The starting design was a 121-residue nanobody modelled against a Rieske domain-containing protein from Streptomycetaceae, possibly a single domain of it. All structures and changes in binding described here were computed, not measured.

Target: MGSIGTARLLICNGGESALELTVEPWAETHQLLPKQTWVVVTHSPAADGSWSGTLRKNQPLQVDHRPESITVWVNGNCFHLSDADENVIDSADWHCPAQGAFS

Starting nanobody: QVQLVESGGGLVQAGGSLRLSCAASGFTFPIWFIRWYRQAPGKEREWVAAINWDTGITYYADSVKGRFTISRDNAKNTVYLQMNSLKPEDTAVYYCNVISEDEYGNPQEYWGQGTQVTVSA

Here is the predicted structure of the unmutated complex.
Amino acid sequence: MGSIGTARLLICNGGESALELTVEPWAETHQLLPKQTWVVVTHSPAADGSWSGTLRKNQPLQVDHRPESITVWVNGNCFHLSDADENVIDSADWHCPAQGAFS
Amino acid sequence: QVQLVESGGGLVQAGGSLRLSCAASGFTFPIWFIRWYRQAPGKEREWVAAINWDTGITYYADSVKGRFTISRDNAKNTVYLQMNSLKPEDTAVYYCNVISEDEYGNPQEYWGQGTQVTVSA
């Protein structure tokens, strides 16, 4: 079984005001408008697809929510941010294990 | 007590190199990332590079990719920023930044005092 460790997180702003969404550690900040759903994808650099690292209990992602903001802490070596229709919003994919397999 | 000690700043000609160090001590909870930020006069502080403390995965802002390298020495709890091919626009105060859990497992930020890097034309 050859696999790339992949984690996906759907974030929907169900409220009535914009939320500031930040993807760390890249410090990439965006505005998630009311009723928008975005998808954060990250990949593990480990050859066996496992997750390891300092995020609590080796989680691929951690979300910290505040009244006007969301921070997504990423444990992988890349992130891919898209809307619900798969339109790309932003990414940091230098050395991404999935990029080389599908480009 | 938590301490972050930066060193290695100075004056260098364009095209030159410097190596910054950040020695981290006093953390009792897991460190997630150690990062470098910089702030030029009259500008906002901007992220430069990061390293995942356990995995060693490195991350770079587009403006420094290929020129700067972040690395670690876990035995000394020290992170380095090797800066090559320096440009006048790299002139800034460089800050070490640590993300560590607090006692509840939530991420907290810690900042060093900064070290000046000046790149002359």

Residues are numbered sequentially along each chain, without an antibody numbering scheme. The nanobody sat across a patch of strands and loops. From CDR1, Trp32 and Phe33 lay against the target's Leu55 and Trp73, and Arg35 formed a salt bridge with target Glu24. Framework Trp47 and CDR2's Tyr59 met target Pro25 and Trp26, while Asn52 hydrogen-bonded to target Asn75. From CDR3, Ile99 and Pro107 also leaned on the target's Trp73.

## Round 1

Swapped into the starting design, Phe29Asp + Trp32Leu impaired predicted binding. Position 29 had no steady contact either way. Trp32 in CDR1 had hydrogen-bonded to target Thr54 and spread over target Leu55, Gln62 and Trp73, whereas leucine only rested against Thr54. Losing the broad indole was the likelier cost, and the starting sequence remained the working design.

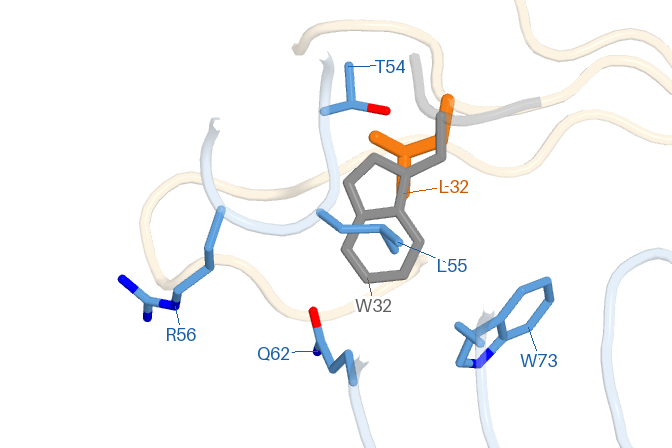
Trp32Leu near target Thr54, Leu55, Gln62 and Trp73, with the old side chain gray, the new one orange and target residues blue. Here and below, any dashes link polar atoms that lie close in one sampled model; the text follows the consensus of the predictions, so the two can differ.

## Round 2

For binding to the target, Ile57Arg + Tyr104Glu was predicted to be harmful, and it was dropped. In CDR2, arginine gained a hydrogen bond to target Asn77 but gave up isoleucine's nonpolar contact with target Pro45, and the binder's Asn52 lost its bond to target Asn75. That looked like a poor trade. Position 104 only grazed target Arg56 throughout.

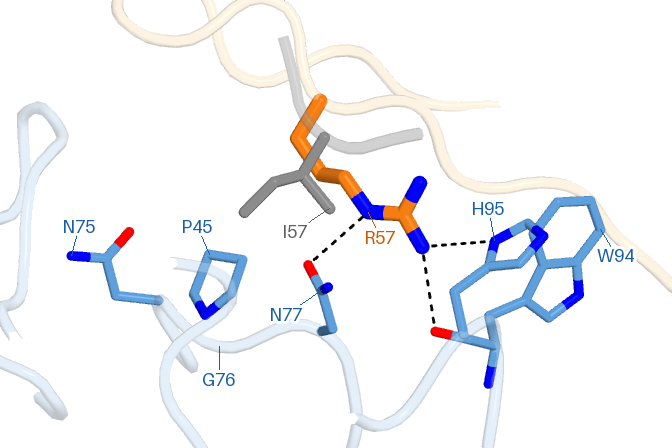
Ile57Arg beside target Pro45, Asn75 and Asn77.

## Round 3

As far as predicted binding went, Phe33Leu + Ile57Phe + Gly105Ser was severely detrimental and was discarded. The complex could not be modelled reliably, leaving no new contacts to read. Phe33 had lain against target Pro25, Leu55 and Trp73, so losing its ring was a plausible cause, though the other mutations could have contributed.

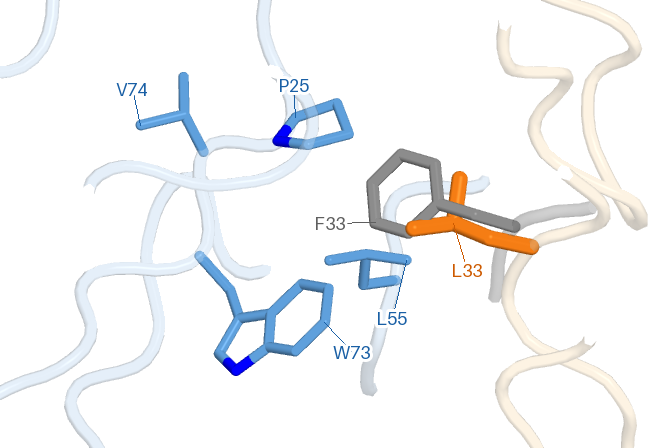
Phe33Leu among target Pro25, Leu55 and Trp73.

## Round 4

With Asp54Tyr + Gly105Ser, the binder was predicted to bind less readily, so the working design stood. Ser105 kept glycine's backbone hydrogen bond to target Arg56. In CDR2, Tyr54 touched target Gly53 but no longer target Thr54, which also lost its hydrogen bonds with the binder's Trp32. The bulky ring may have crowded this loop.

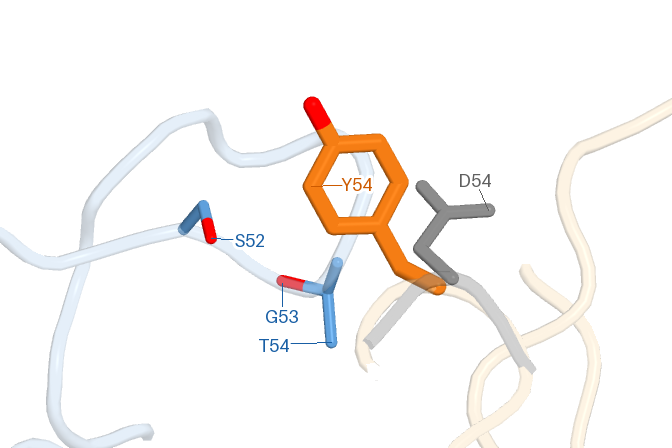
Asp54Tyr next to target Ser52, Gly53 and Thr54.

## Round 5

Introduced together in CDR3, Glu101Leu + Gly105Asp + Asn106Arg boosted predicted binding and gave a new working design. Asp105 formed a salt bridge with target Lys57, and its backbone bond moved from target Arg56 to Gln62. Leu101 made only glancing contact and Arg106 nothing steady, while the binder's Trp32 traded target Thr54 for Asn75. An acid suited this basic loop, but its share of the gain was not isolated.

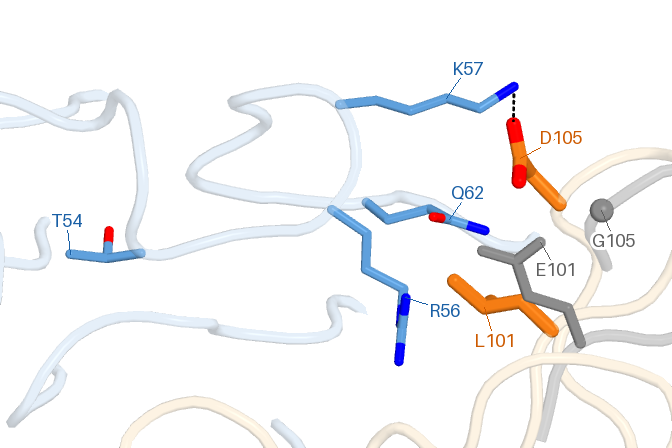
Gly105Asp and Glu101Leu near target Thr54, Arg56, Lys57 and Gln62.

## Round 6

For predicted binding, Pro30Thr + Ile99Pro was very harmful and was not kept. No trustworthy pose emerged. Pro30 in CDR1 had only brushed target Arg56, but Ile99 had rested on target Trp73. Proline lacks a backbone NH and restricts the chain, so it may have distorted the base of CDR3.

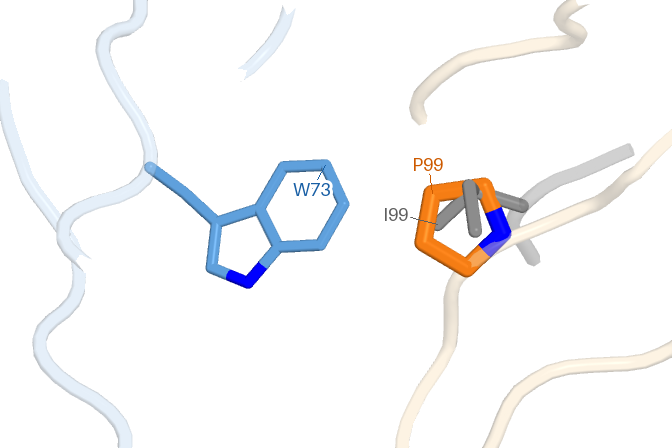
Ile99Pro beside target Trp73.

## Round 7

As far as modelled binding went, Ile99Val + Leu101Ile + Asp105Gly was about neutral, and the working design stayed. Val99 still met target Trp73, and Ile101 settled against target Leu55. Gly105 lost the salt bridge to target Lys57 but kept the backbone bond to target Gln62. Either the bridge was worth little or the new packing offset its loss.

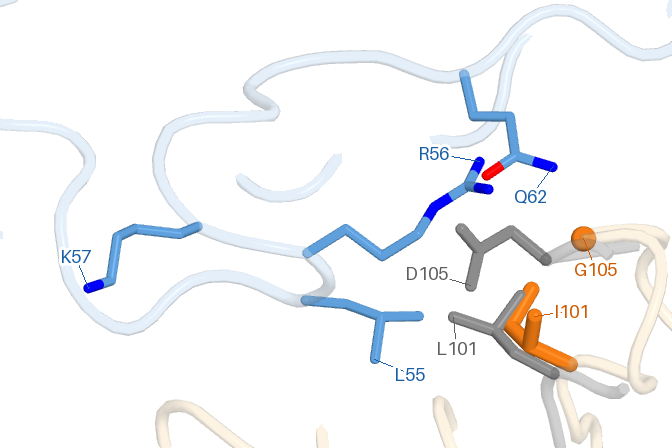
Asp105Gly and Leu101Ile near target Leu55, Arg56, Lys57 and Gln62.

## Round 8

Carrying Ile31Val + Asp54Ala + Thr55Val, the binder was expected to bind much as before, and the set was not adopted. In CDR2, glancing contacts became closer ones, Ala54 with target Leu55 and Val55 with target Thr54. Val31 in CDR1 remained peripheral. Small nonpolar side chains seemed to fit here, though they brought no net gain.

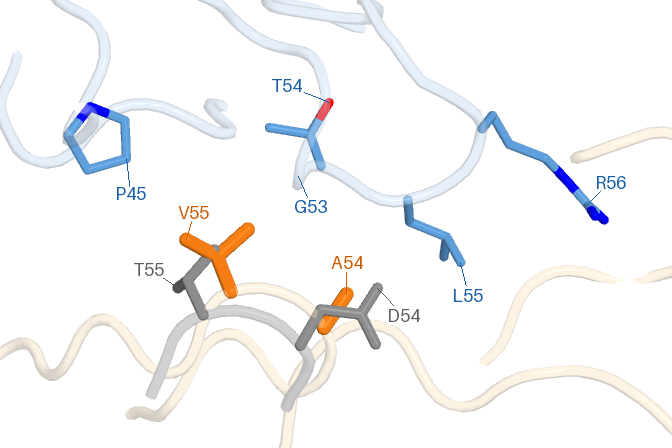
Thr55Val and Asp54Ala alongside target Gly53, Thr54 and Leu55.

## Round 9

Swapped into the working design, Tyr59Arg + Leu101Tyr badly impaired predicted binding and was rejected. The binder could not be placed with confidence. Tyr59 had laid its ring on target Pro25 and Trp26 and hydrogen-bonded to the backbone of target Gly76, a combination that flexible, charged arginine would struggle to reproduce. Added bulk at 101 could also have been responsible.

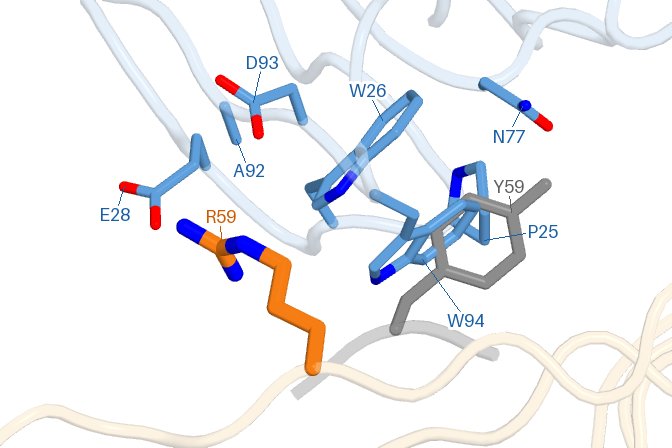
Tyr59Arg near target Pro25, Trp26, Asn77 and Trp94.

## Round 10

For binding to the target, Phe33Leu + Asn52Trp was predicted to be very harmful, and it was set aside. Leu33 kept target Trp73 but missed target Pro25, which the binder's Ala50 also left. Trp52 still hydrogen-bonded to target Asn75, but the binder's Trp32 lost its hold on that residue. Shrinking one side chain and enlarging its neighbour probably spoiled the central fit.

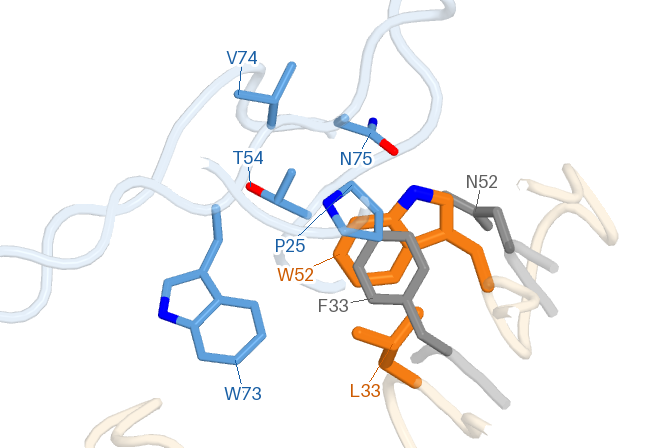
Phe33Leu and Asn52Trp near target Pro25, Trp73 and Asn75.

## Round 11

In terms of computed binding, Tyr59Trp + Leu101Gln + Pro107Gln was strongly detrimental and went no further. Without a reliable pose, the cause stayed open. Tryptophan kept position 59 aromatic but lacked the hydroxyl suited to the backbone of target Gly76. In CDR3, glutamines replaced both a peripheral leucine and the rigid proline that had rested on target Trp73.

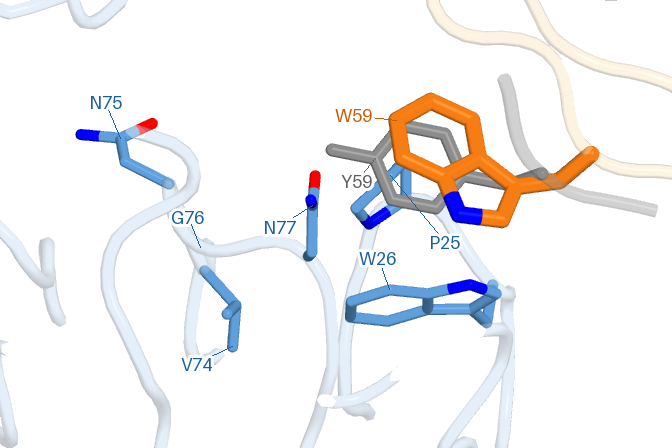
Tyr59Trp beside target Pro25, Trp26 and Gly76.

## Round 12

With Tyr59Arg + Ile99Val, the binder was predicted to bind far less readily, and the pair was dropped. Again the model gave no dependable pose. Val99 had been accommodated against target Trp73 in round 7, so suspicion fell mainly on removing Tyr59 from target Pro25, Trp26 and Gly76.

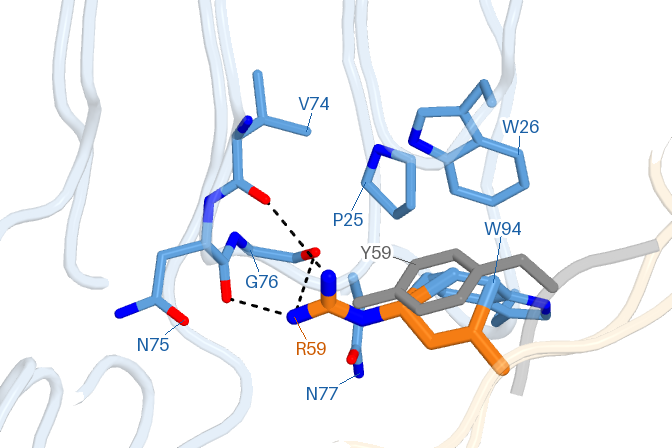
Tyr59Arg near target Pro25, Trp26, Gly76 and Asn77.

## Round 13

Placed in the working design, Ile31Trp + Arg35His left predicted binding essentially unaltered and was not retained. Trp31 only skimmed target Leu55. His35 replaced the salt bridge to target Glu24 with a hydrogen bond, and it also touched target Pro25 and bonded to its backbone. A polar partner for the target's Glu24 apparently sufficed, even without a full positive charge.

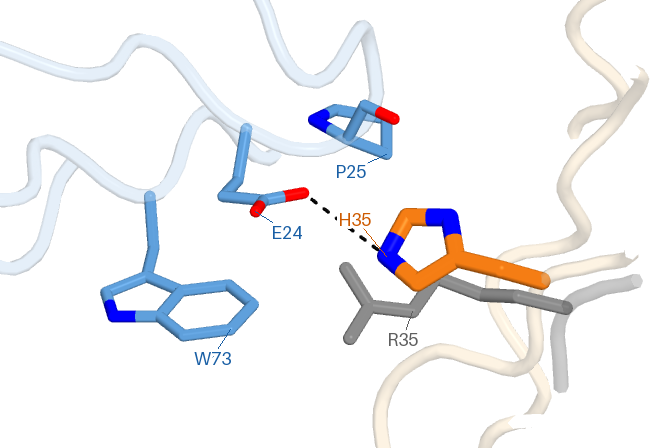
Arg35His beside target Glu24, Pro25 and Trp73.

## Round 14

For predicted binding, Phe29Asp + Ile99Thr was beneficial, and this became the working design. Asp29 made no steady contact, and Thr99, branched like isoleucine but smaller, still met target Trp73. Elsewhere, the binder's Pro30 reached target Leu55, and Arg35 gained contact and a hydrogen bond with target Pro25. A subtle reseating was plausible, but the mutated residues' own contacts did not explain the gain.

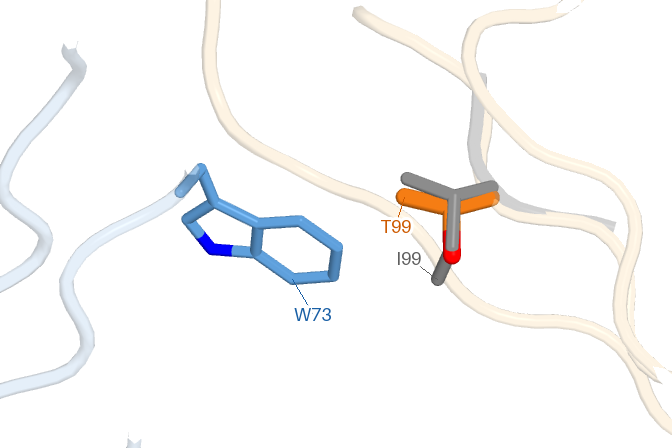
Ile99Thr against target Trp73.

## Round 15

As far as modelled binding went, Asp54Ala + Asp102Asn was beneficial and was carried forward. Ala54 touched target Leu55 as aspartate had, while Asn102 in CDR3 lost a backbone bond to target Arg56. No new contact accounted for the improvement. Removing a charge from beside the target's leucine may have helped, although Ala54 had been part of a neutral set in round 8.

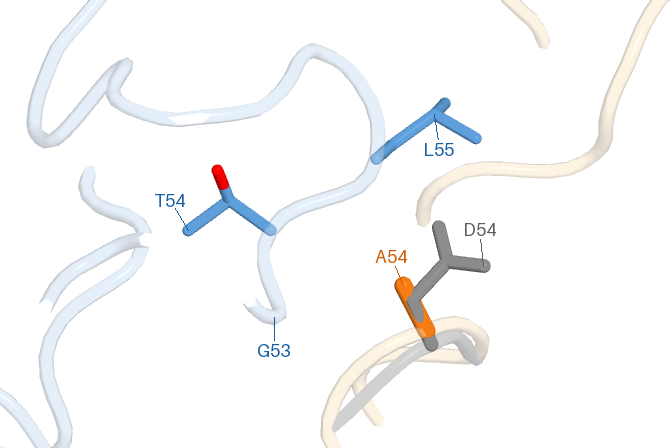
Asp54Ala near target Gly53, Thr54 and Leu55.

## Round 16

Bearing Trp32Tyr + Tyr59Leu + Arg106Val, the binder was expected to bind much less readily, so the working design stood. Tyr32 kept most of tryptophan's contacts but missed target Gln62. Leu59 still touched target Pro25 and Trp26, yet lost target Asn77 and the bond to target Gly76. Val106 removed a like charge near target Arg66, but any relief was apparently outweighed.

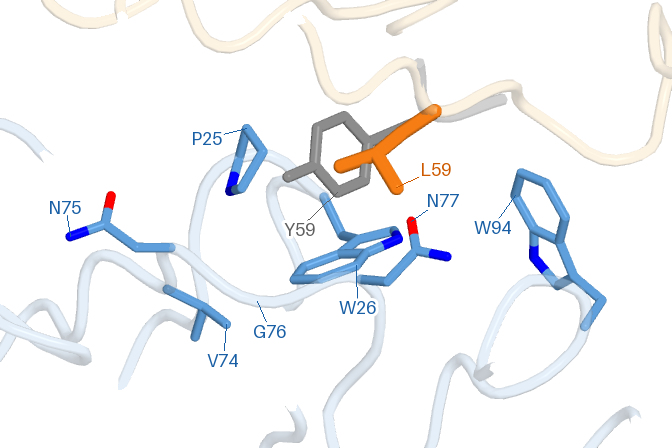
Tyr59Leu among target Pro25, Trp26, Gly76 and Asn77.

## Round 17

Swapped into the working design, Phe33Tyr + Ala54Asp sharply impaired predicted binding and was discarded. Both residues kept their packing and added backbone hydrogen bonds, Tyr33 to target Val74 and Asp54 to target Leu55, while the binder's Leu101 left target Arg56. The contacts alone did not explain so large a loss. Stripping water from the new polar groups may have cost more than their bonds returned.

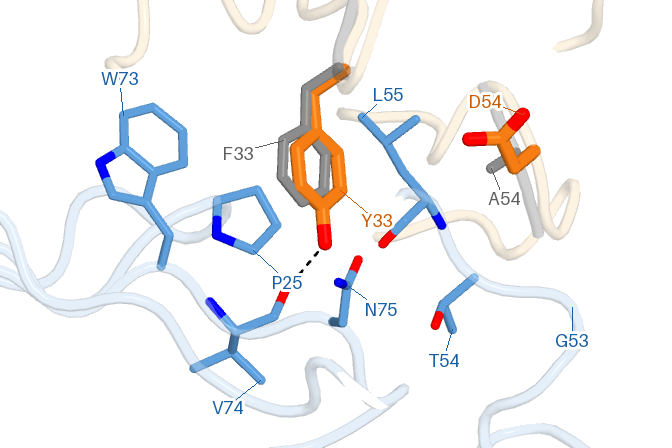
Phe33Tyr and Ala54Asp near target Pro25, Leu55, Trp73 and Val74.

## Round 18

For binding to the target, Phe33Met + Thr55Val + Asp105Tyr was predicted to be very harmful and was not kept. No credible pose was found. The set removed the ring between target Pro25 and Trp73, along with Asp105's salt bridge, by then made to target Arg56. Val55 had been tolerated in round 8, making the other mutations likelier causes.

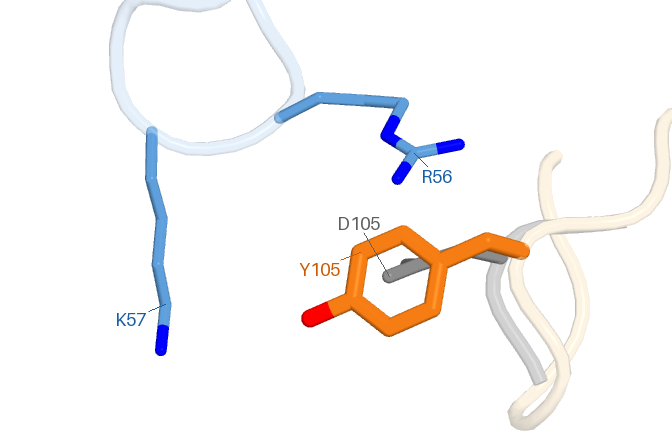
Asp105Tyr beside target Arg56 and Lys57.

## Round 19

As far as predicted binding went, Thr99Leu + Leu101Tyr was strongly detrimental and was rejected. Leu99 still touched target Trp73, but Tyr101 kept only target Arg56 and lost target Leu55. Farther away, the binder's Pro30 left target Leu55 and Trp47 lost its bond to target Pro25. The larger CDR3 side chains may have nudged the binder out of register.

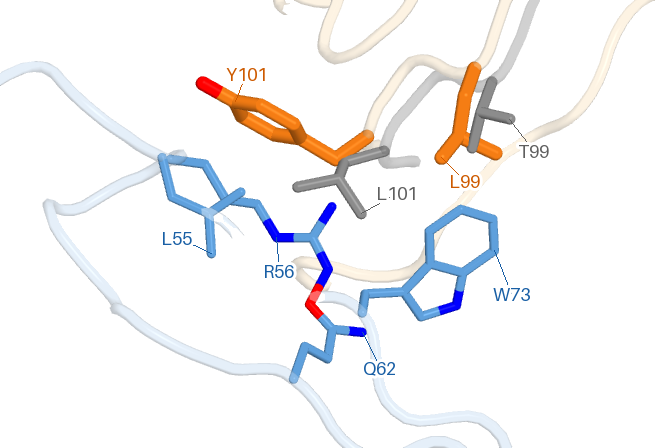
Leu101Tyr and Thr99Leu near target Leu55, Arg56, Gln62 and Trp73.

## What the target wanted

The best design came from round 15 and carried Phe29Asp + Asp54Ala + Ile99Thr + Glu101Leu + Asp102Asn + Gly105Asp + Asn106Arg. It was predicted to bind far better than the start, with a confidently modelled interface.

Final nanobody: QVQLVESGGGLVQAGGSLRLSCAASGFTDPIWFIRWYRQAPGKEREWVAAINWATGITYYADSVKGRFTISRDNAKNTVYLQMNSLKPEDTAVYYCNVTSLNEYDRPQEYWGQGTQVTVSA

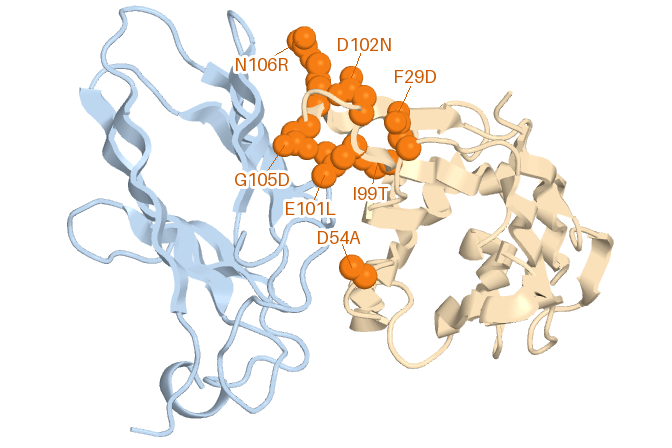
The whole final complex, with the target pale blue, the binder pale orange and side chains that differ from the start as orange spheres.

Because mutations always came in groups, preferences at single positions remained inferences. The predictions favored keeping the binder's aromatic core: Trp32 over target Leu55, Gln62, Trp73 and Asn75, Phe33 between target Pro25 and Trp73, and Tyr59 on target Pro25 and Trp26, bonded to the Gly76 backbone. Every set that altered one of these fared worse, even with another aromatic. Trp47, never varied, sat against target Pro25 to Ala27.

Around that core, the predictions favored a hydrogen-bond donor at binder position 35 for target Glu24, a compact Asn52 for target Asn75 and a nonpolar Ile57 by target Pro45. They also favored a small, uncharged residue at 54, threonine or a similar beta-branched residue at 99, and leucine or isoleucine at 101 by target Leu55. Aspartate at 105 suited the target's Arg56 and Lys57, though glycine was tolerated. The changes to avoid were added bulk at 52, 54 and 101, proline or leucine at 99, and giving up core packing, for which extra hydrogen bonds were no assured substitute.